# Shaping a minibinder for an ABM domain-containing protein

The target is an ABM domain-containing protein from leotiomyceta.

Target sequence: MVYTIVVHLYAKDDPTAISKLQFKLTEASQVYSRDRETVGWHVMQDISDPRKFTIVERYERESSQKYHLENPYWKTFDPFVMPLLEKPMDLMRFEELDPTLGSHVAEESSADPSVGQMYAGAT

Starting binder sequence: QNLIKYESEEEREQVEIIGDFILDIYKRMIQSGEVVELEDLLKYLESMKYRFTDSDYEAIKLYIELNFEEMLKEAQ

The predicted pose of the binder on its target:
Amino acid sequence: MVYTIVVHLYAKDDPTAISKLQFKLTEASQVYSRDRETVGWHVMQDISDPRKFTIVERYERESSQKYHLENPYWKTFDPFVMPLLEKPMDLMRFEELDPTLGSHVAEESSADPSVGQMYAGAT
Amino acid sequence: QNLIKYESEEEREQVEIIGDFILDIYKRMIQSGEVVELEDLLKYLESMKYRFTDSDYEAIKLYIELNFEEMLKEAQ
């Protein structure tokens, strides 16, 4: 199963810290996305609070994190990023649920607009 | 610190930058009125263990342990 880590970061209240974090996170996304068995390494900034950033790290399996560890880029990334933060990073770990392993939805059922209305009414 | 065996000056600088960040963020939490114990810092470091070699992780851990009491004094 895909192994996912979600990291929430909160920048210091300083426009320089925010722009440095924007730059370094986008660089890290390019670098780490190329790591072996890394499905994705996505970075994002909150639409309401420019100090809030999120990283979504997706690996083919939990053991695939060893390739992330083997990338020496962390020696540049971590010392650059950590001083820009106002509080500890919030780090959460997941196994992604695979929708293809559950009950199969009939091939034509998702095209019916009335099915979409039924689910919206049912919640 | 003389008790931490580093393989290079570069390793020492990286370990101390990361350790100092963790100590500093928790010092600021104490100054804002939060109760902080050494275990809180070590749990935070452990959540990031996957980012470090075993050697670097243990060095950062020891650095935090050795400097925690001084950080508490500075937070007063």

All structures and outcomes here are predictions from a structural model, plausible but untested by experiment.

## The binder's helices

Q: What does S47E do in binder helix 2? The model cannot reliably place the starting design on the target, so S47 has no assignable partner.

A: Predicted affinity stays about the same, and the start remains the running best. The new glutamate makes a backbone hydrogen bond to target R93, a kind of contact that does not require an acidic side chain.

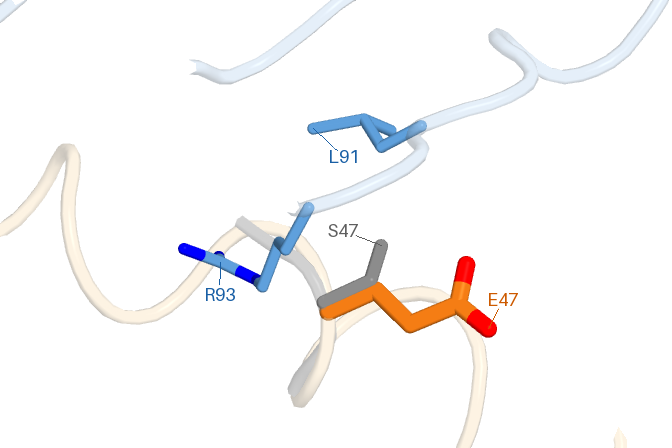
S47E beside target L91 and R93, with the old side chain in gray, the new one in orange and target residues in blue. Throughout, dashed lines are the polar contacts of just the one model drawn; the text follows the consensus of the predictions, so the two can differ.

Q: How does I18M fare, at a helix 1 position that also lacks defined contacts?

A: The calculation disfavors it. Methionine is more flexible than isoleucine, but with the binder's placement still uncertain, no contact explains the decline.

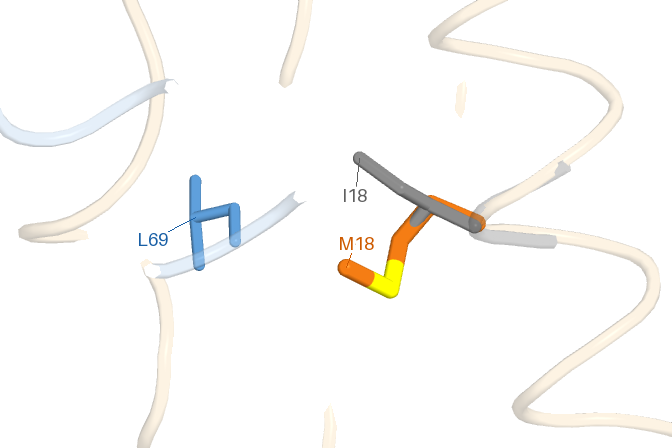
An overlay of I18M near target L69.

Q: What about R51V in helix 2 with D56M in helix 3, replacing two charged residues whose partners are unknown?

A: Predicted affinity decreases. Trading both charges for hydrophobic side chains yields no dependable binding mode, and their effects cannot be separated.

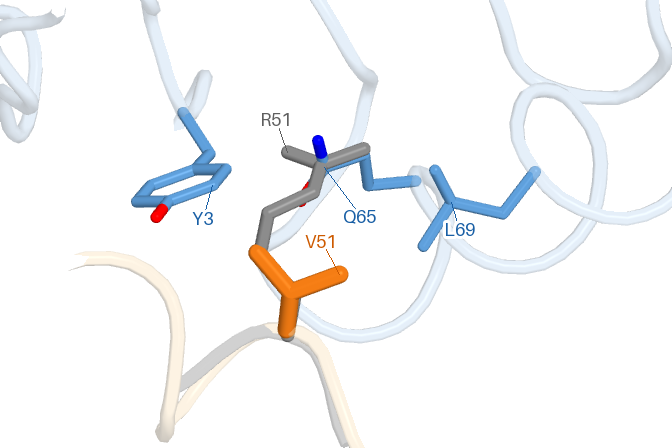
An overlay of R51V near target Y3, Q65 and L69.

Q: What happens with R28Q in helix 1 and Y50L in helix 2, again with no established contacts beforehand?

A: This mutant is disfavored. It gives up a positive charge and an aromatic ring, but its position on the target is too uncertain to suggest a cause.

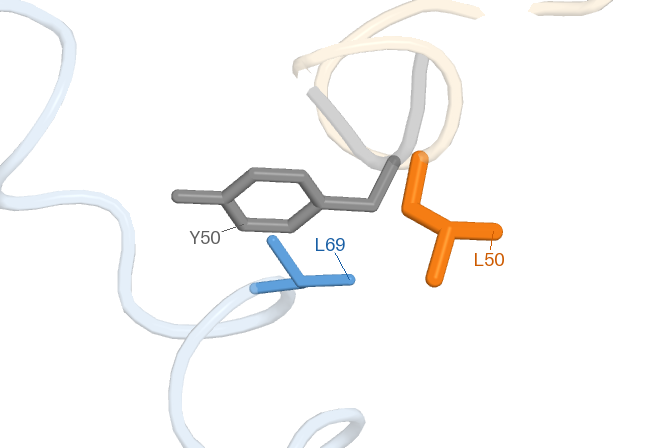
An overlay of Y50L near target L69.

Q: And F21R in helix 1 with D56A in helix 3, where neither old residue has a known partner?

A: Predicted affinity decreases, so the start is still the running best. The model finds no convincing fit, leaving the reason open.

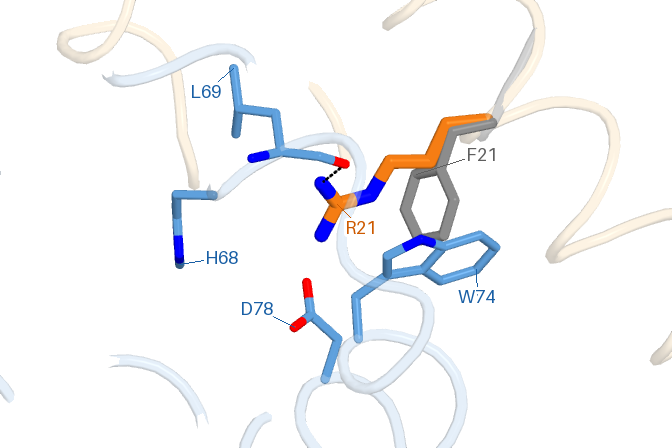
An overlay of F21R near target H68, L69, W74 and D78.

## The two ends of helix 1

Q: What does Q14F do early in helix 1, where the glutamine has no defined contacts?

A: Predicted affinity increases greatly, and this mutant becomes the running best. The binder now takes a well-defined position, with F14 against W74, K75 and P79 on a target helix. Tryptophan, proline and the carbon chain of lysine offer a largely nonpolar surface, which probably suits a phenyl ring much better than a polar amide.

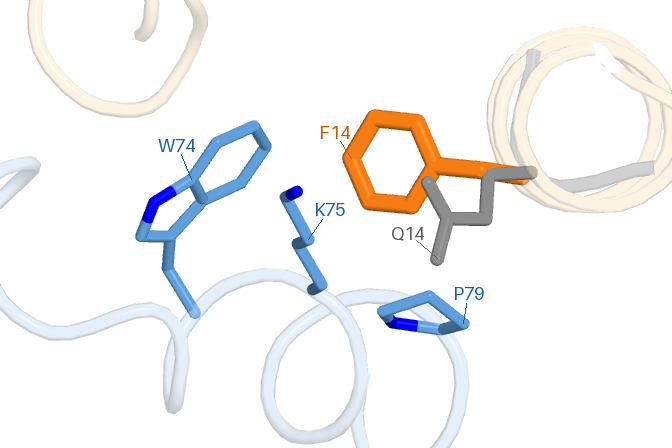
Q14F with target W74, K75 and P79.

Q: How about S32K at the other end of helix 1, where serine makes no consistent contact?

A: The calculation favors it, and K32 joins F14 in the running best. The lysine forms a salt bridge with target E86, likely because it has the reach and charge that serine lacks. Elsewhere, binder F21 gains contact with target P79, while binder R28 loses a hydrogen bond to the target E86 backbone and binder M48 leaves target M89.

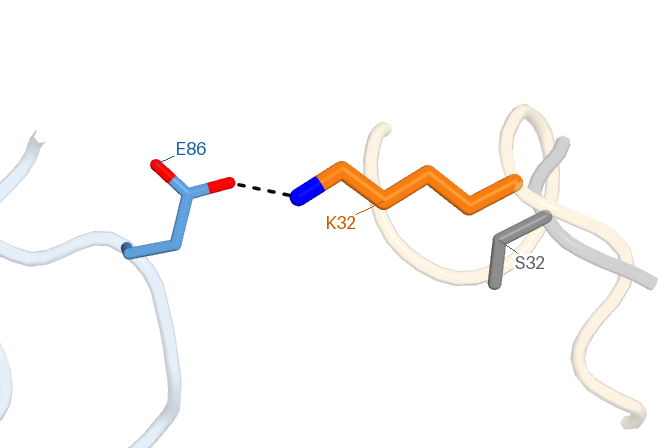
S32K with target E86.

## The faces of helices 1 and 2, and the loop between them

Q: What follows from Y44M with R51I? Binder Y44 rests against target P88 and M89 and hydrogen-bonds to the latter's backbone. Binder R51 forms salt bridges with target E57 and D78 and also touches M89.

A: Predicted affinity decreases sharply, and the binder no longer has a reliable placement. Methionine lacks the tyrosine hydroxyl, and isoleucine cannot pair with acids. Either loss, or both, could be responsible.

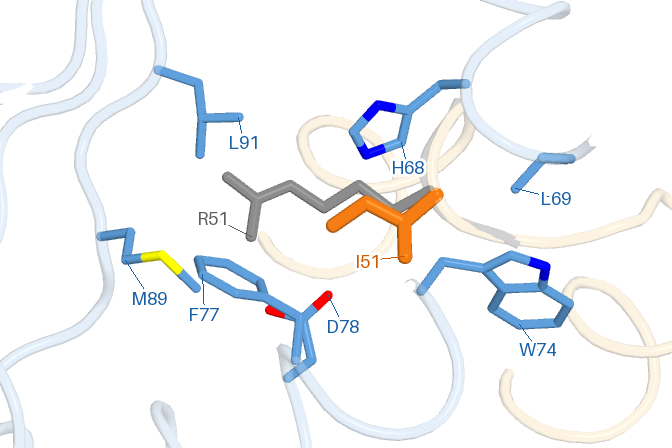
An overlay of R51I among target residues including H68, D78 and M89.

Q: How do F14D and I25A fare together? Binder F14 lies against target W74, K75 and P79, and binder I25 against target K87 and P88.

A: The pair is strongly disfavored. Binder D14 keeps only target P79, whereas A25 retains both its partners. Contacts between them shift too: binder I18 leaves target D78, and binder F21 trades target P79 and P83 for L85 and P88. Putting a small, charged group on the nonpolar patch is a plausible cause, though I25A may contribute.

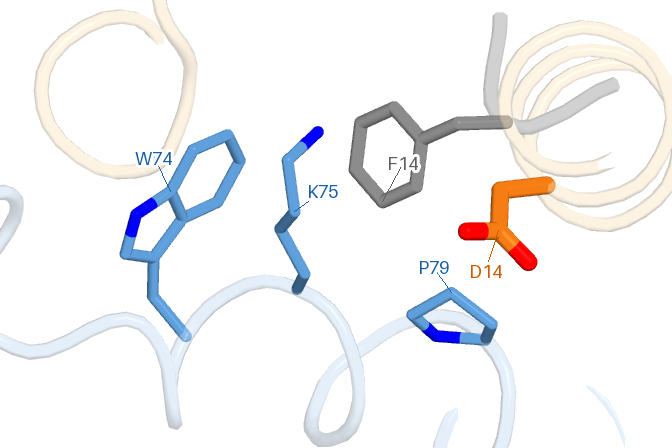
F14D with target W74, K75 and P79.

Q: What does R28Y do? The arginine hydrogen-bonds to the backbone of target L85 and sits near target K12, another positive charge.

A: There is little change in predicted affinity, so R28 stays. The tyrosine lies against target E86, as binder I25 now does. Relief from charge repulsion and the added packing may roughly offset the lost hydrogen bond.

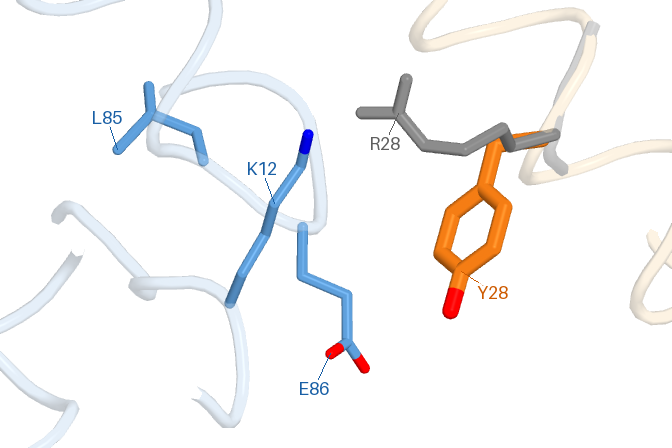
R28Y with target K12, L85 and E86.

Q: What about V35K, in the binder loop after helix 1, where valine has no lasting contact with the target?

A: The calculation is essentially indifferent, and V35 is retained. Lysine finds no steady partner either, presumably because this position lies too far from the target.

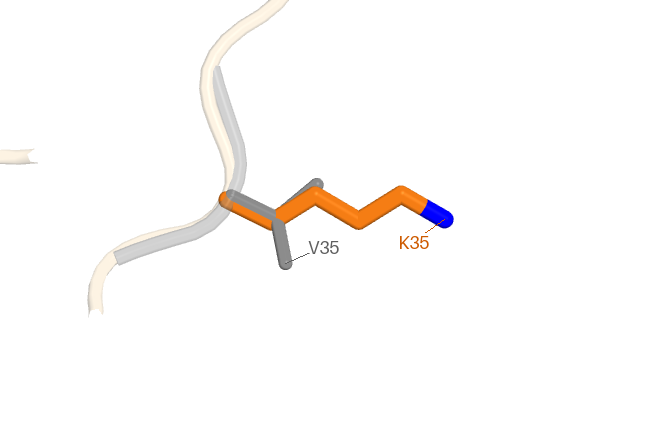
V35K, with no target residue near enough to draw.

## The middle of helix 1

Q: What comes of I25Q with D56S? Binder I25 contacts target K87 and P88, while binder D56, in helix 3, only grazes target W74.

A: Predicted affinity holds roughly level, and neither replacement is kept. Binder Q25 stays against target P88 and hydrogen-bonds to the target M82 backbone, which may compensate for leaving K87. Binder S56 has no regular partner, and binder E10 gains a salt bridge with target K75.

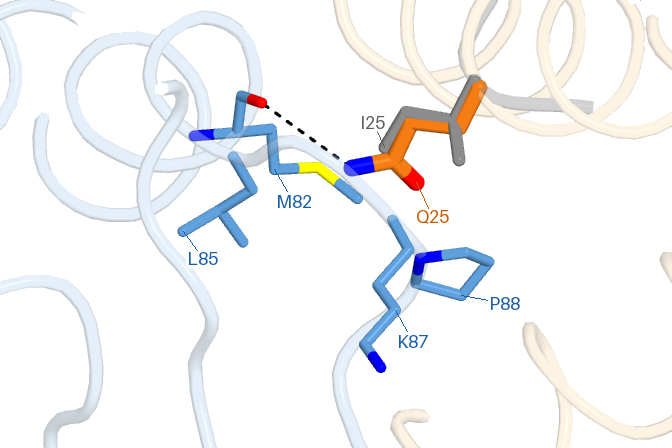
I25Q with target M82, L85, K87 and P88.

Q: How does I17T with F21N turn out? Binder I17 just brushes target P79, and binder F21 covers target P79, M82 and P83.

A: Predicted affinity increases, and both replacements enter the running best. Binder T17 now sits against target P79, binder N21 keeps target M82 and P83, and binder R28 gains a salt bridge with target E86. Smaller side chains may let the helix settle more comfortably, but neither replacement can be credited alone.

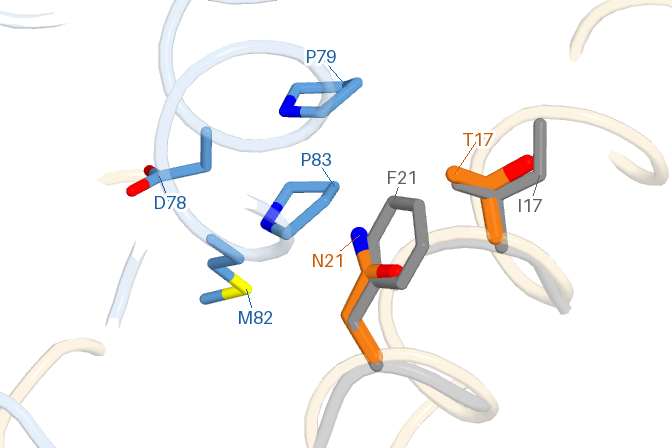
F21N and I17T with target D78, P79, M82 and P83.

Q: What happens next door with I22Q, where the isoleucine leans on target M82?

A: This one is disfavored. Glutamine makes no consistent contact, binder T17 loses target P79, and binder R28 loses its bridge to target E86. The hydrophobic contact with methionine probably helps seat a longer stretch of the helix.

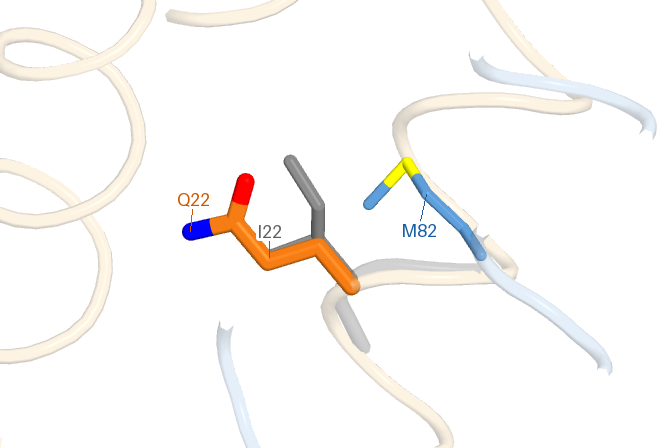
I22Q with target M82.

## Helix 2 and the target's acidic pair

Q: What do Y50N and R51H do together? Binder Y50 touches target I5, E57, Q65, H68 and L91, with a hydrogen bond to E57. Binder R51 bridges to target E57 and D78 and contacts M89.

A: Predicted affinity is about unchanged, and the running best stands. Binder N50 touches target Q65, hydrogen-bonds to R93 and makes a backbone hydrogen bond to H68. Binder H51 rests against target D78 and hydrogen-bonds to it.

Binder T17 and R28 lose their links to target P79 and E86. However, binder M48 and F52 gain packing with target M89 and D78, and binder D54 forms a salt bridge with target K66. These gains may balance the losses.

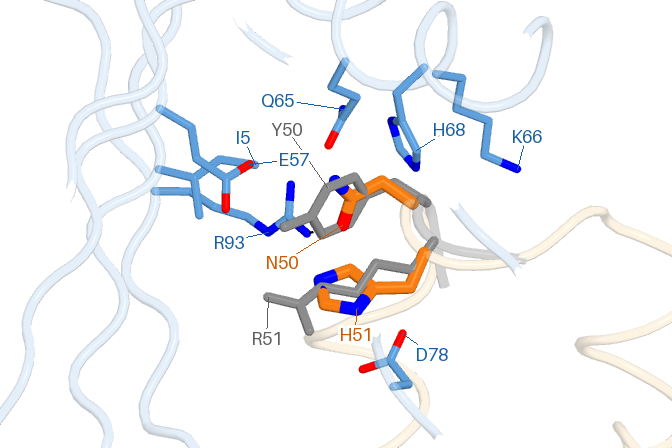
Y50N and R51H among target residues including E57, Q65, H68, D78 and R93.

Q: What about M29L in helix 1 with R51N? Binder M29 touches target P88, and binder R51 engages target E57, D78 and M89.

A: The calculation disfavors this mutant. Leucine preserves the contact with target P88, but asparagine offers only a hydrogen bond to target D78. Binder Y50 also comes away from target I5 and E57. Weaker pairing with the acids, without compensating contacts, is a likely reason, although M29L cannot be excluded.

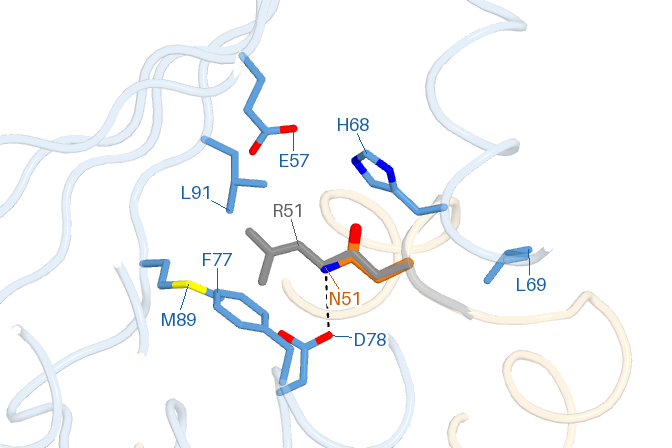
R51N among target residues including E57, D78 and M89.

Q: How does R51I fare alongside F52L? The arginine again starts with target E57, D78 and M89, while binder F52, in the following loop, skims target L69, W74 and D78.

A: There is a large decrease in predicted affinity. Binder I51 touches target H68 but makes no salt bridge, and L52 remains only lightly engaged. Binder S47 loses its backbone hydrogen bond to target R93, and binder Y50 leaves target H68. Both mutants containing R51I fall steeply, suggesting that a nonpolar group suits these acids poorly, though neither isolates it.

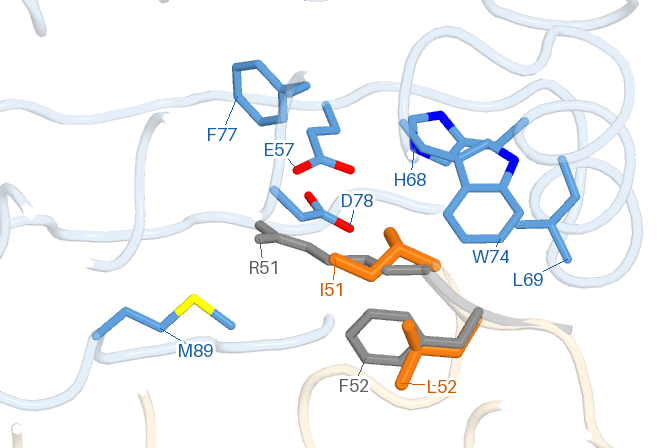
R51I and F52L among target residues including E57, H68, W74 and D78.

Q: What does R51K do on its own, given arginine's contacts with target E57, D78 and M89?

A: Predicted affinity hardly moves, and R51 stays. Lysine lies against target D78 and keeps that salt bridge, though not the one to E57. Binder M48 picks up target M89, while binder R28 loses its bridge to target E86. A positive charge reaching target D78 appears to be enough here.

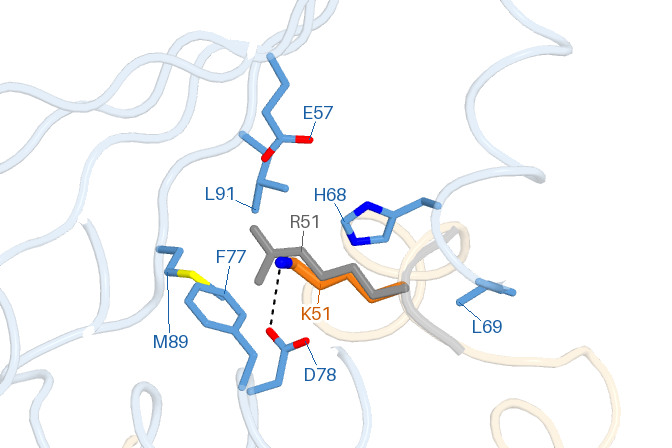
R51K among target residues including E57, D78 and M89.

## The whole interface

The best design overall carries Q14F, I17T, F21N and S32K. Its predicted affinity is far above that of the start, and its interface is modelled with confidence.

Final binder sequence: QNLIKYESEEEREFVETIGDNILDIYKRMIQKGEVVELEDLLKYLESMKYRFTDSDYEAIKLYIELNFEEMLKEAQ

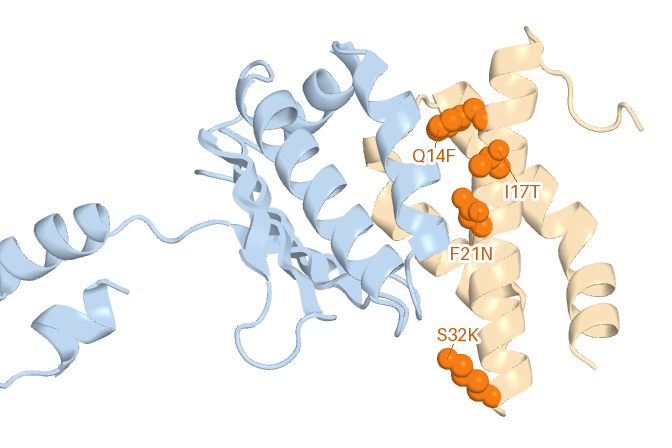
The final complex, with the target in pale blue, the binder in pale orange and side chains that differ from the start as orange spheres.

Along binder helix 1, the predictions favor an aromatic ring at position 14 against target W74, K75 and P79, a hydrophobic side chain at 22 against target M82, and a positive charge at 32 for target E86. Threonine at 17 and asparagine at 21 are favored as a pair over the bulkier originals. Binder I18 adds packing around target P79, while binder I25, Y26 and M29 gather around target P88.

On helix 2, the predictions favor keeping Y44 against target P88 and M89, with arginine or lysine at 51 reaching target D78. Binder Y50 makes broad contact around target E57, although asparagine there with histidine at 51 does about as well. Binder positions 28, 35 and 47 each tolerate the single replacement tried.

The calculations argue against glutamine at 22 and, on the evidence of paired replacements, against aspartate at 14 or a nonpolar side chain at 51.